# Designing a nanobody against a Synechococcales mannose-6-phosphate isomerase

The target is mannose-6-phosphate isomerase from Synechococcales, possibly a single domain of it.

Target sequence: MALETRQNRPWGWFEILGAADGYLVKRLCIHAGQRISLQRHNHRDEHWLVVAGQGELECDGQVIVAGPGTSLAVPRRAVHRISAGASDLILVEVQLGAPLSETDIERLADDYGRSIP

Starting nanobody, numbered sequentially from its first residue: QVQLVESGGGLVQAGGSLRLSCAASGRTFSINAMGWFRQAPGKEREFVAAILLSTGFTYYADSVKGRFTISRDNAKNTVYLQMNSLKPEDTAVYYCAANVRINGILRHGSSYDYWGQGTQVTVSS

The two are predicted to dock like this:
Amino acid sequence: MALETRQNRPWGWFEILGAADGYLVKRLCIHAGQRISLQRHNHRDEHWLVVAGQGELECDGQVIVAGPGTSLAVPRRAVHRISAGASDLILVEVQLGAPLSETDIERLADDYGRSIP
Amino acid sequence: QVQLVESGGGLVQAGGSLRLSCAASGRTFSINAMGWFRQAPGKEREFVAAILLSTGFTYYADSVKGRFTISRDNAKNTVYLQMNSLKPEDTAVYYCAANVRINGILRHGSSYDYWGQGTQVTVSS
Repeated sequence: MALETRQNRPWGWFEILGAADGYLVKRLCIHAGQRISLQRHNHRDEHWLVVAGQGELECDGQVIVAGPGTSLAVPRRAVHRISAGASDLILVEVQLGAPLSETDIERLADDYGRSIP
Repeated sequence: QVQLVESGGGLVQAGGSLRLSCAASGRTFSINAMGWFRQAPGKEREFVAAILLSTGFTYYADSVKGRFTISRDNAKNTVYLQMNSLKPEDTAVYYCAANVRINGILRHGSSYDYWGQGTQVTVSS
């Protein structure tokens, strides 16, 4: 099950649950009141499924109030963001594409002062 | 089980400002988001702005970005719409709305379960 140790970020953490040709599966935890950067990727689509907590999912300007069972597909190059509400938000993300890289990211806005190209 | 009451509408000259208020009462703990919509005569109701009550995150229609600001009080039972640089095309009845369900799309009126009575905003040239 645990392929890698948990990777911490200012908004929470993620861990890689599995990977093979053309896909990668993550579990993400976004701590209450936090959100990931507004971002996009060149080489992957993402599919999100919320498993615990409440928050919102944003893709190309559409924002969905999310709870357990809410899902959203994010095409490559789509501008997206995930935000946690009053409690930690936990979701599973499936990435589809090639190459799959943690450096394939363009941040458009960030609460934590990280690089914006 | 949630009641919404708008106030602060009126007549204002182009370039002017108004501040709308929406007070929520009843089962307010169930509210995930509050939003403002508007409807001009002969037009469909359109999204203006929304705020998530747990975090204060805000969302705006493109037509109002930079001019309108949605905010909330510390008690989270009242939201405000500060409208600056008003234009005649902002003339409409403004409605406050509340979302209490998941899977709702914030920009879509169908995702809001409770609505206020509306307040008229008229911007003269």

Every structure and every outcome below was computed, not measured, so experiments might tell a different story.

## 1. N103G

The first design changed Asn103, in CDR3 of the nanobody, to glycine. In the starting design, which was the current lead at this point, the backbone of Asn103 hydrogen-bonded with the backbone of the target's Val65. Its side chain hydrogen-bonded to the target's Thr70 and also rested against it.

The mutation was inferior by the score, and the starting design stayed in the lead. Gly103 kept the backbone hydrogen bond with Val65, but both contacts with Thr70 disappeared. Glycine has no side chain to make them, which probably accounts for the loss.

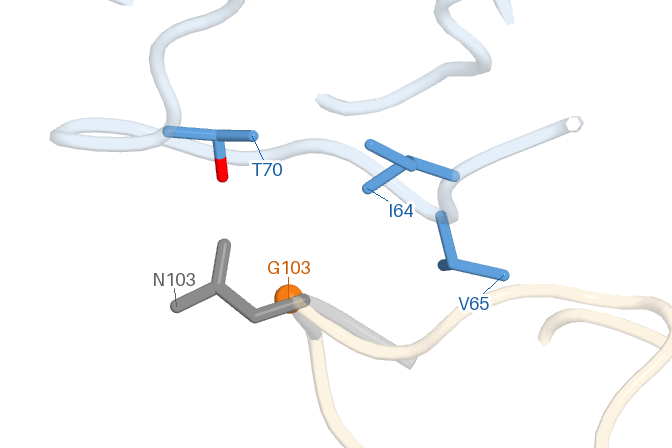
N103G in the nanobody, with the old side chain in gray, the new residue in orange and the target's Ile64, Val65 and Thr70 in blue. These views use one predicted model apiece and draw its polar contacts as dashes; the text follows the consensus of the predictions, so the two can differ.

## 2. R107K

Arg107 sits near the end of CDR3. In the starting design its side chain hydrogen-bonded to the backbone of the target's Gly61, in a loop. The second design replaced it with lysine, which is also positively charged but carries a simple amine in place of arginine's broader, flat group.

The design outperformed the starting one in silico and became the current lead, so Lys107 was carried forward. The listed contact was the same as before, a side-chain hydrogen bond to the backbone of Gly61. The contacts therefore don't explain the gain.

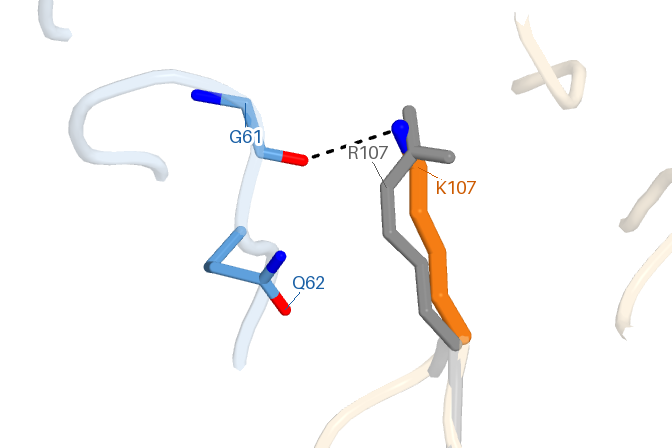
R107K in the nanobody, beside the target's Gly61 and Gln62.

## 3. G104L

Gly104, also in CDR3, is next to Asn103. Its backbone hydrogen-bonded with the backbone of the target's Val65, and with no side chain it took up very little room. This design introduced leucine, a bulky hydrophobic residue, at that position.

The modelled interaction got much weaker, and the current lead was kept. Leu104 could not be placed with confidence, so no contact can be credited to it. A likely reason is size: leucine brings a sizeable side chain to a spot where the nanobody had none.

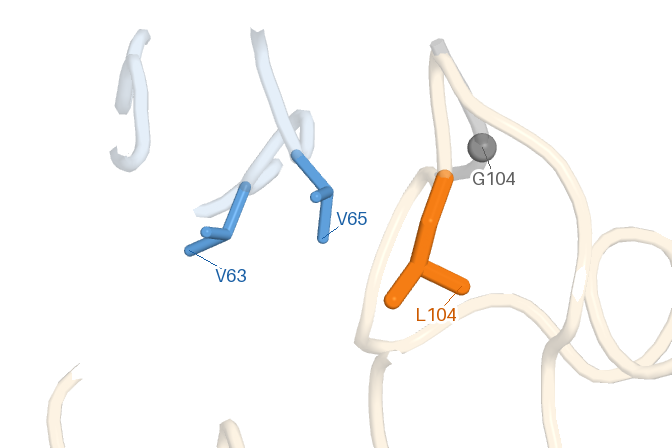
G104L in the nanobody, beside the target's Val63 and Val65.

## 4. T55Q

Thr55 belongs to CDR2, where it made a small contact with the target's Gly85, a loop residue. Glutamine is longer and ends in an amide that can both donate and accept hydrogen bonds.

By the score, the mutation was inferior to the current lead and was dropped. Yet Gln55 appeared to make more contacts than threonine had. It still touched Gly85, it reached the target's Gly33, and its side chain hydrogen-bonded to the backbone of Gly85. The contacts don't explain the result, which is a useful reminder that a longer list of contacts need not mean a better predicted binder.

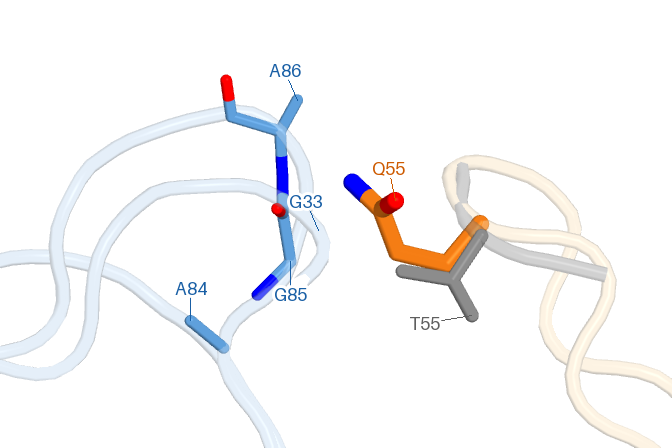
T55Q in the nanobody, beside the target's Gly33, Ala84, Gly85 and Ala86.

## 5. L52I

Leu52, in CDR2, lay against the target's Glu56, a strand residue. Isoleucine has the same number of atoms and is just as hydrophobic in character, but it branches closer to the backbone. This design therefore tested a change of shape more than one of chemistry.

The mutation was predicted to strengthen binding by a large margin. It became the current lead, now carrying both Ile52 and Lys107. Ile52 touched Glu56 just as leucine had, and elsewhere the nanobody's Asn32 lost its packing against the target's Val65. Nothing in these contacts accounts for so large a gain. The different branching may matter, but that is only a guess.

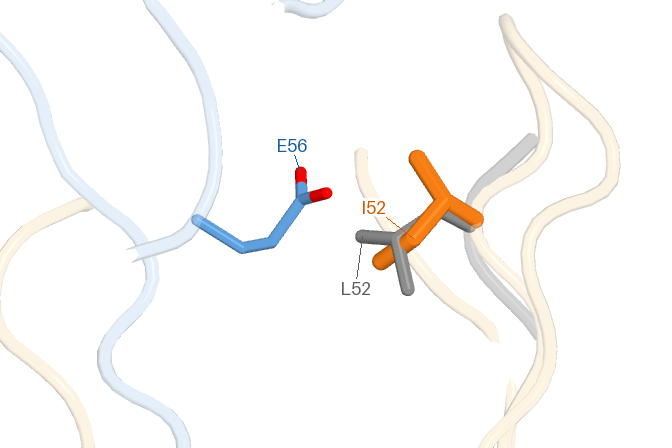
L52I in the nanobody, beside the target's Glu56.

## 6. N32R

Asn32 is in CDR1. In the current lead it made only slight contact with the target's Gln54 and Val65. Arginine is much longer and positively charged, so it could reach further across the surface.

The design underperformed in silico, and Asn32 was retained. Arg32 did form a hydrogen bond to Gln54, but this new bond was evidently not enough to raise the prediction. The contacts alone don't show what offset it.

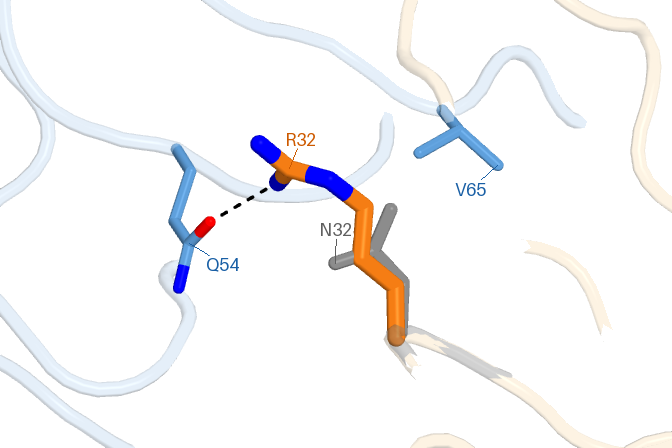
N32R in the nanobody, beside the target's Gln54 and Val65.

## 7. N103G, on the new lead

This design repeated the first mutation in a nanobody that now had Ile52 and Lys107. Asn103 still shared a backbone hydrogen bond with the target's Val65, and its side chain still hydrogen-bonded to Thr70.

The mutation was predicted to weaken binding greatly, a larger drop than the same change had caused in the starting design. Gly103 again kept the backbone bond and lost the one to Thr70. Contacts shifted elsewhere too. The nanobody's Asn32 packed against Val65, and its Thr55 moved from Gly85 to Glu56, where it also formed a hydrogen bond. Ser54 lost its contact with Ala86, and Phe57 lost its contact with Gly33. The missing side-chain bond to Thr70 is the feature common to both tests and probably contributed to both losses. The current lead was unchanged.

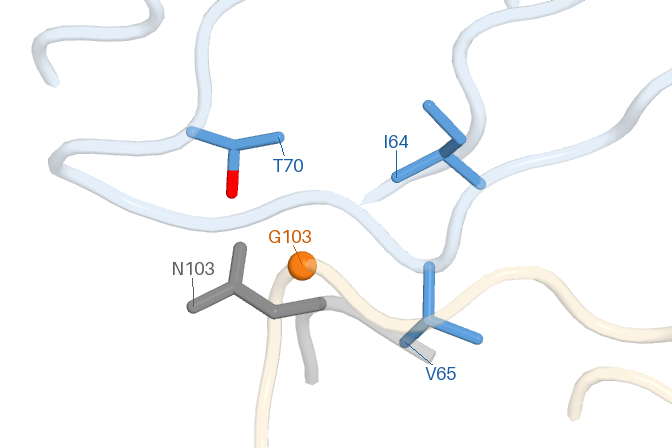
N103G in the nanobody carrying Ile52 and Lys107, beside the target's Ile64, Val65 and Thr70.

## 8. L106F

Leu106, in CDR3, had two roles. Its backbone hydrogen-bonded with the backbone of the target's Val63, and its side chain packed against the same valine. Phenylalanine is hydrophobic as well, but it is larger and has a rigid aromatic ring.

The modelled interaction became far weaker, and Leu106 stayed. Phe106 had no reliable position in the model, so its contacts can't be read. Since both residues are hydrophobic, the bigger, flatter side chain may simply have suited the space less well.

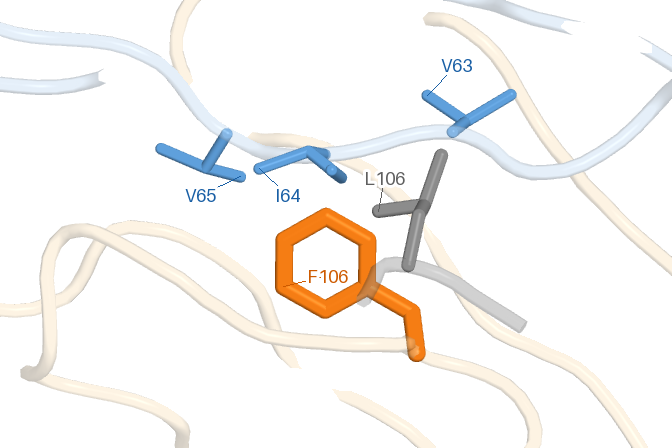
L106F in the nanobody, beside the target's Val63, Ile64 and Val65.

## 9. I105V

Ile105 lies between two CDR3 residues that bonded with the target's backbone, yet it made only marginal contact itself, with Gln62, Val63 and Ile64. Valine is the same kind of side chain, one carbon shorter.

The design scored on a par with the current lead, so it was not carried forward. Val105 lightly touched Gln62 and Val63 and no longer reached Ile64. Trimming one carbon from a side chain that contributed so little contact would be expected to change little.

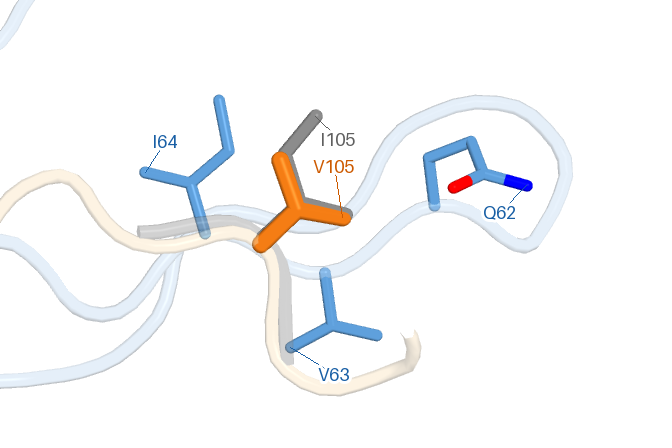
I105V in the nanobody, beside the target's Gln62, Val63 and Ile64.

## 10. I52N

This design returned to position 52 in CDR2, where Ile52 packed against the target's Glu56. Asparagine is polar, and it exchanges hydrophobic surface for the ability to hydrogen-bond.

By the score, the mutation was inferior, and Ile52 was kept. Asn52 did hydrogen-bond to Glu56. Around it, the nanobody's Asn32 packed on Val65, while Thr55 packed on the target's Gly55 and hydrogen-bonded to Glu56. In exchange, Ser54 lost Ala86, Phe57 lost Gly33 and Ile102 lost Ala66. Giving up hydrophobic surface may have cost more than the new bond returned. That can't be the whole account of this position, though, because leucine was hydrophobic and also fell short of isoleucine.

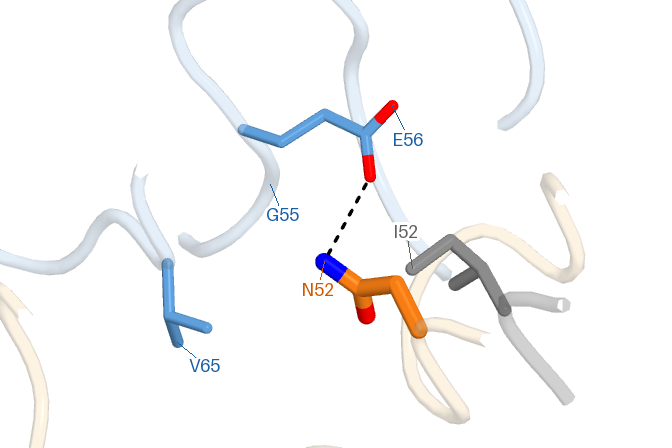
I52N in the nanobody, beside the target's Gly55, Glu56 and Val65.

## 11. K107I

Lys107 held the backbone of the target's Gly61 with a side-chain hydrogen bond. Isoleucine is uncharged and hydrophobic, and its side chain can't form hydrogen bonds.

The design was predicted to weaken binding, and the current lead held its place. Ile107 only grazed Gly61 and Gln62, and the nanobody's Ile102 lost its packing against Gly67. Loss of the hydrogen bond to Gly61 is the likeliest reason, since both arginine and lysine had made it.

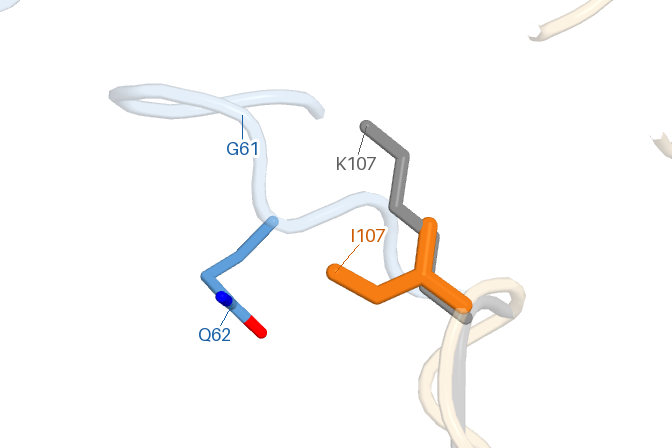
K107I in the nanobody, beside the target's Gly61 and Gln62.

## 12. F57I

Phe57, in CDR2, spread its aromatic ring over the target's Gly33, Arg35 and Ser83. Isoleucine remains hydrophobic but is smaller and lacks the ring.

The design underperformed the current lead by a wide margin in silico. Ile57 made only faint contact with Arg35, Glu56 and Ser83. The nanobody's Tyr59 also lost its hydrogen bond to Glu56, though Asn103 gained packing against Thr70. The smaller side chain probably covered too little of this surface. Phe57 remained in the lead.

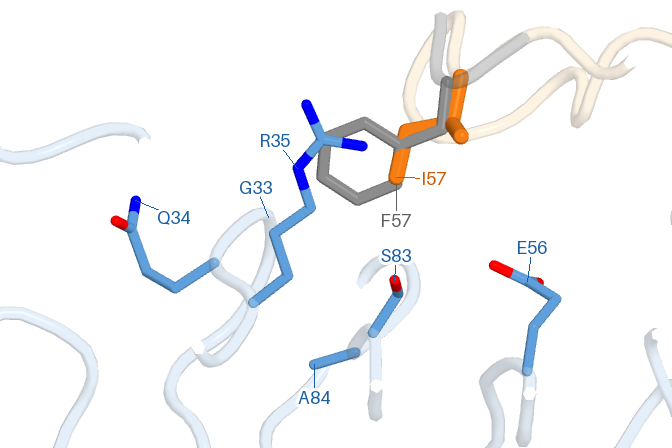
F57I in the nanobody, beside the target's Gly33, Gln34, Arg35, Glu56, Ser83 and Ala84.

## 13. I102V

Ile102, at the start of the CDR3 contact region, packed against the target's Val65, Ala66 and Gly67. As at position 105, valine shortened the side chain by one carbon and kept its hydrophobic character.

The score barely distinguished this design from the current lead, which was left as it was. Val102 packed against the same three residues. With both chemistry and contacts preserved, a neutral result is unsurprising.

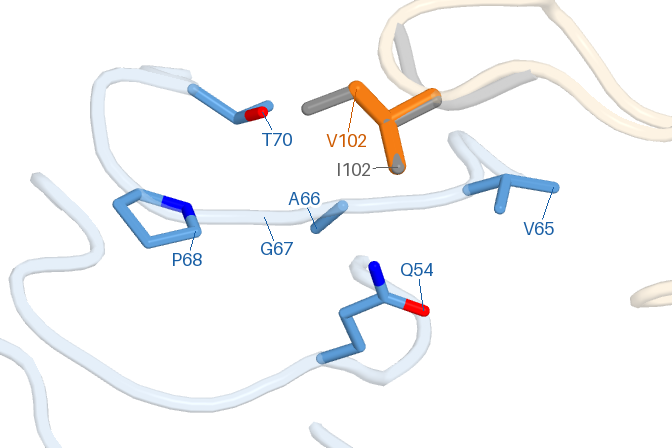
I102V in the nanobody, beside the target's Gln54, Val65, Ala66, Gly67, Pro68 and Thr70.

## 14. N103M

Position 103 was tested once more, this time with methionine. Asn103 still had its backbone bond with the target's Val65 and its side-chain bond to Thr70. Methionine is longer, flexible and largely hydrophobic.

The modelled interaction grew much weaker, and Asn103 was kept. Met103 lost both hydrogen bonds and only brushed Val65. New packing by the nanobody's Tyr59 on Glu56 and by its Ile102 on Gln54 did not make up the difference. Like glycine, methionine can't replace the bond that asparagine's amide made to Thr70, a plausible shared cause.

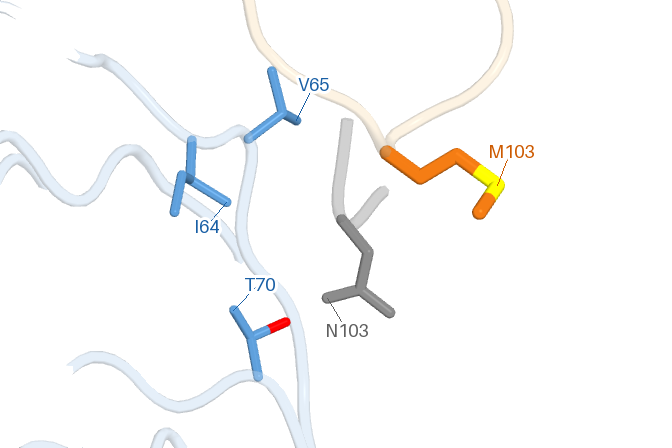
N103M in the nanobody, beside the target's Ile64, Val65 and Thr70.

## 15. F57E

Here Phe57, packed on the target's Gly33, Arg35 and Ser83, was replaced by glutamate. The negative charge could in principle attract the positively charged Arg35, at the price of the aromatic ring.

The mutation was inferior by a large margin, and the lead did not change. Glu57 could not be positioned with confidence, so no salt bridge with Arg35 can be claimed. As with isoleucine, loss of the broad aromatic surface is a reasonable explanation.

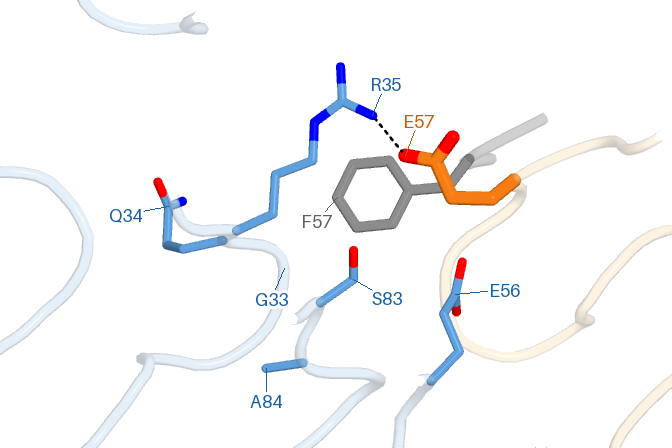
F57E in the nanobody, beside the target's Gly33, Gln34, Arg35, Glu56, Ser83 and Ala84.

## 16. Y59S

Tyr59, at the far end of the CDR2 contacts, hydrogen-bonded to the target's Glu56 and packed against Val63. Serine keeps a hydroxyl group but loses the aromatic ring and most of the length.

Binding was predicted to weaken severely, so Tyr59 stayed. Ser59 had no dependable placement in the model. A side chain this small probably can't supply both the packing and the reach of tyrosine.

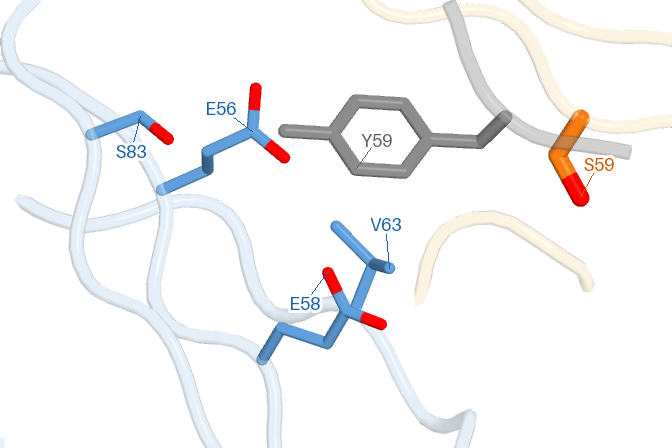
Y59S in the nanobody, beside the target's Glu56, Glu58, Val63 and Ser83.

## The best design

The overall best was the design from the fifth trial, which combines R107K and L52I. It was far superior to the starting design by the score, with most of that gain arriving with L52I.

Final nanobody: QVQLVESGGGLVQAGGSLRLSCAASGRTFSINAMGWFRQAPGKEREFVAAIILSTGFTYYADSVKGRFTISRDNAKNTVYLQMNSLKPEDTAVYYCAANVRINGILKHGSSYDYWGQGTQVTVSS

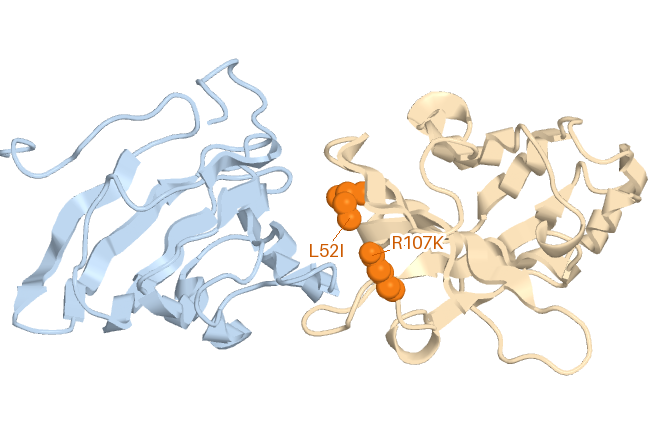
The whole final complex, with the target in pale blue, the nanobody in pale orange and the changed side chains, Ile52 and Lys107, as orange spheres.

## What this target wants from a binder

The predictions favor a CDR3 that pairs its backbone with the target's Val63 and Val65. Position 104 should stay small, as leucine there was strongly disfavored. Position 106 favors leucine over the larger phenylalanine. At position 103, asparagine is worth keeping for its side-chain bond to Thr70, since neither glycine nor methionine could replace it. Position 107 favors a positively charged residue able to hydrogen-bond to the backbone of Gly61, with lysine ahead of arginine for reasons the contacts don't reveal.

In CDR2, the predictions favor large aromatic residues at two positions: phenylalanine at 57, over Gly33, Arg35 and Ser83, and tyrosine at 59, against Glu56 and Val63. Small, aliphatic or charged replacements tested there did badly. Position 52 favors isoleucine beside Glu56, over both leucine and asparagine, so shape seems to matter as well as hydrophobic character.

Positions 102 and 105 tolerate a change from isoleucine to valine and offer some freedom. At 32 and 55, longer side chains gained hydrogen bonds yet were still predicted to be worse. What to avoid, then, is bulk at 104 and 106, loss of the aromatic rings at 57 and 59, and the assumption that an added contact is always an improvement.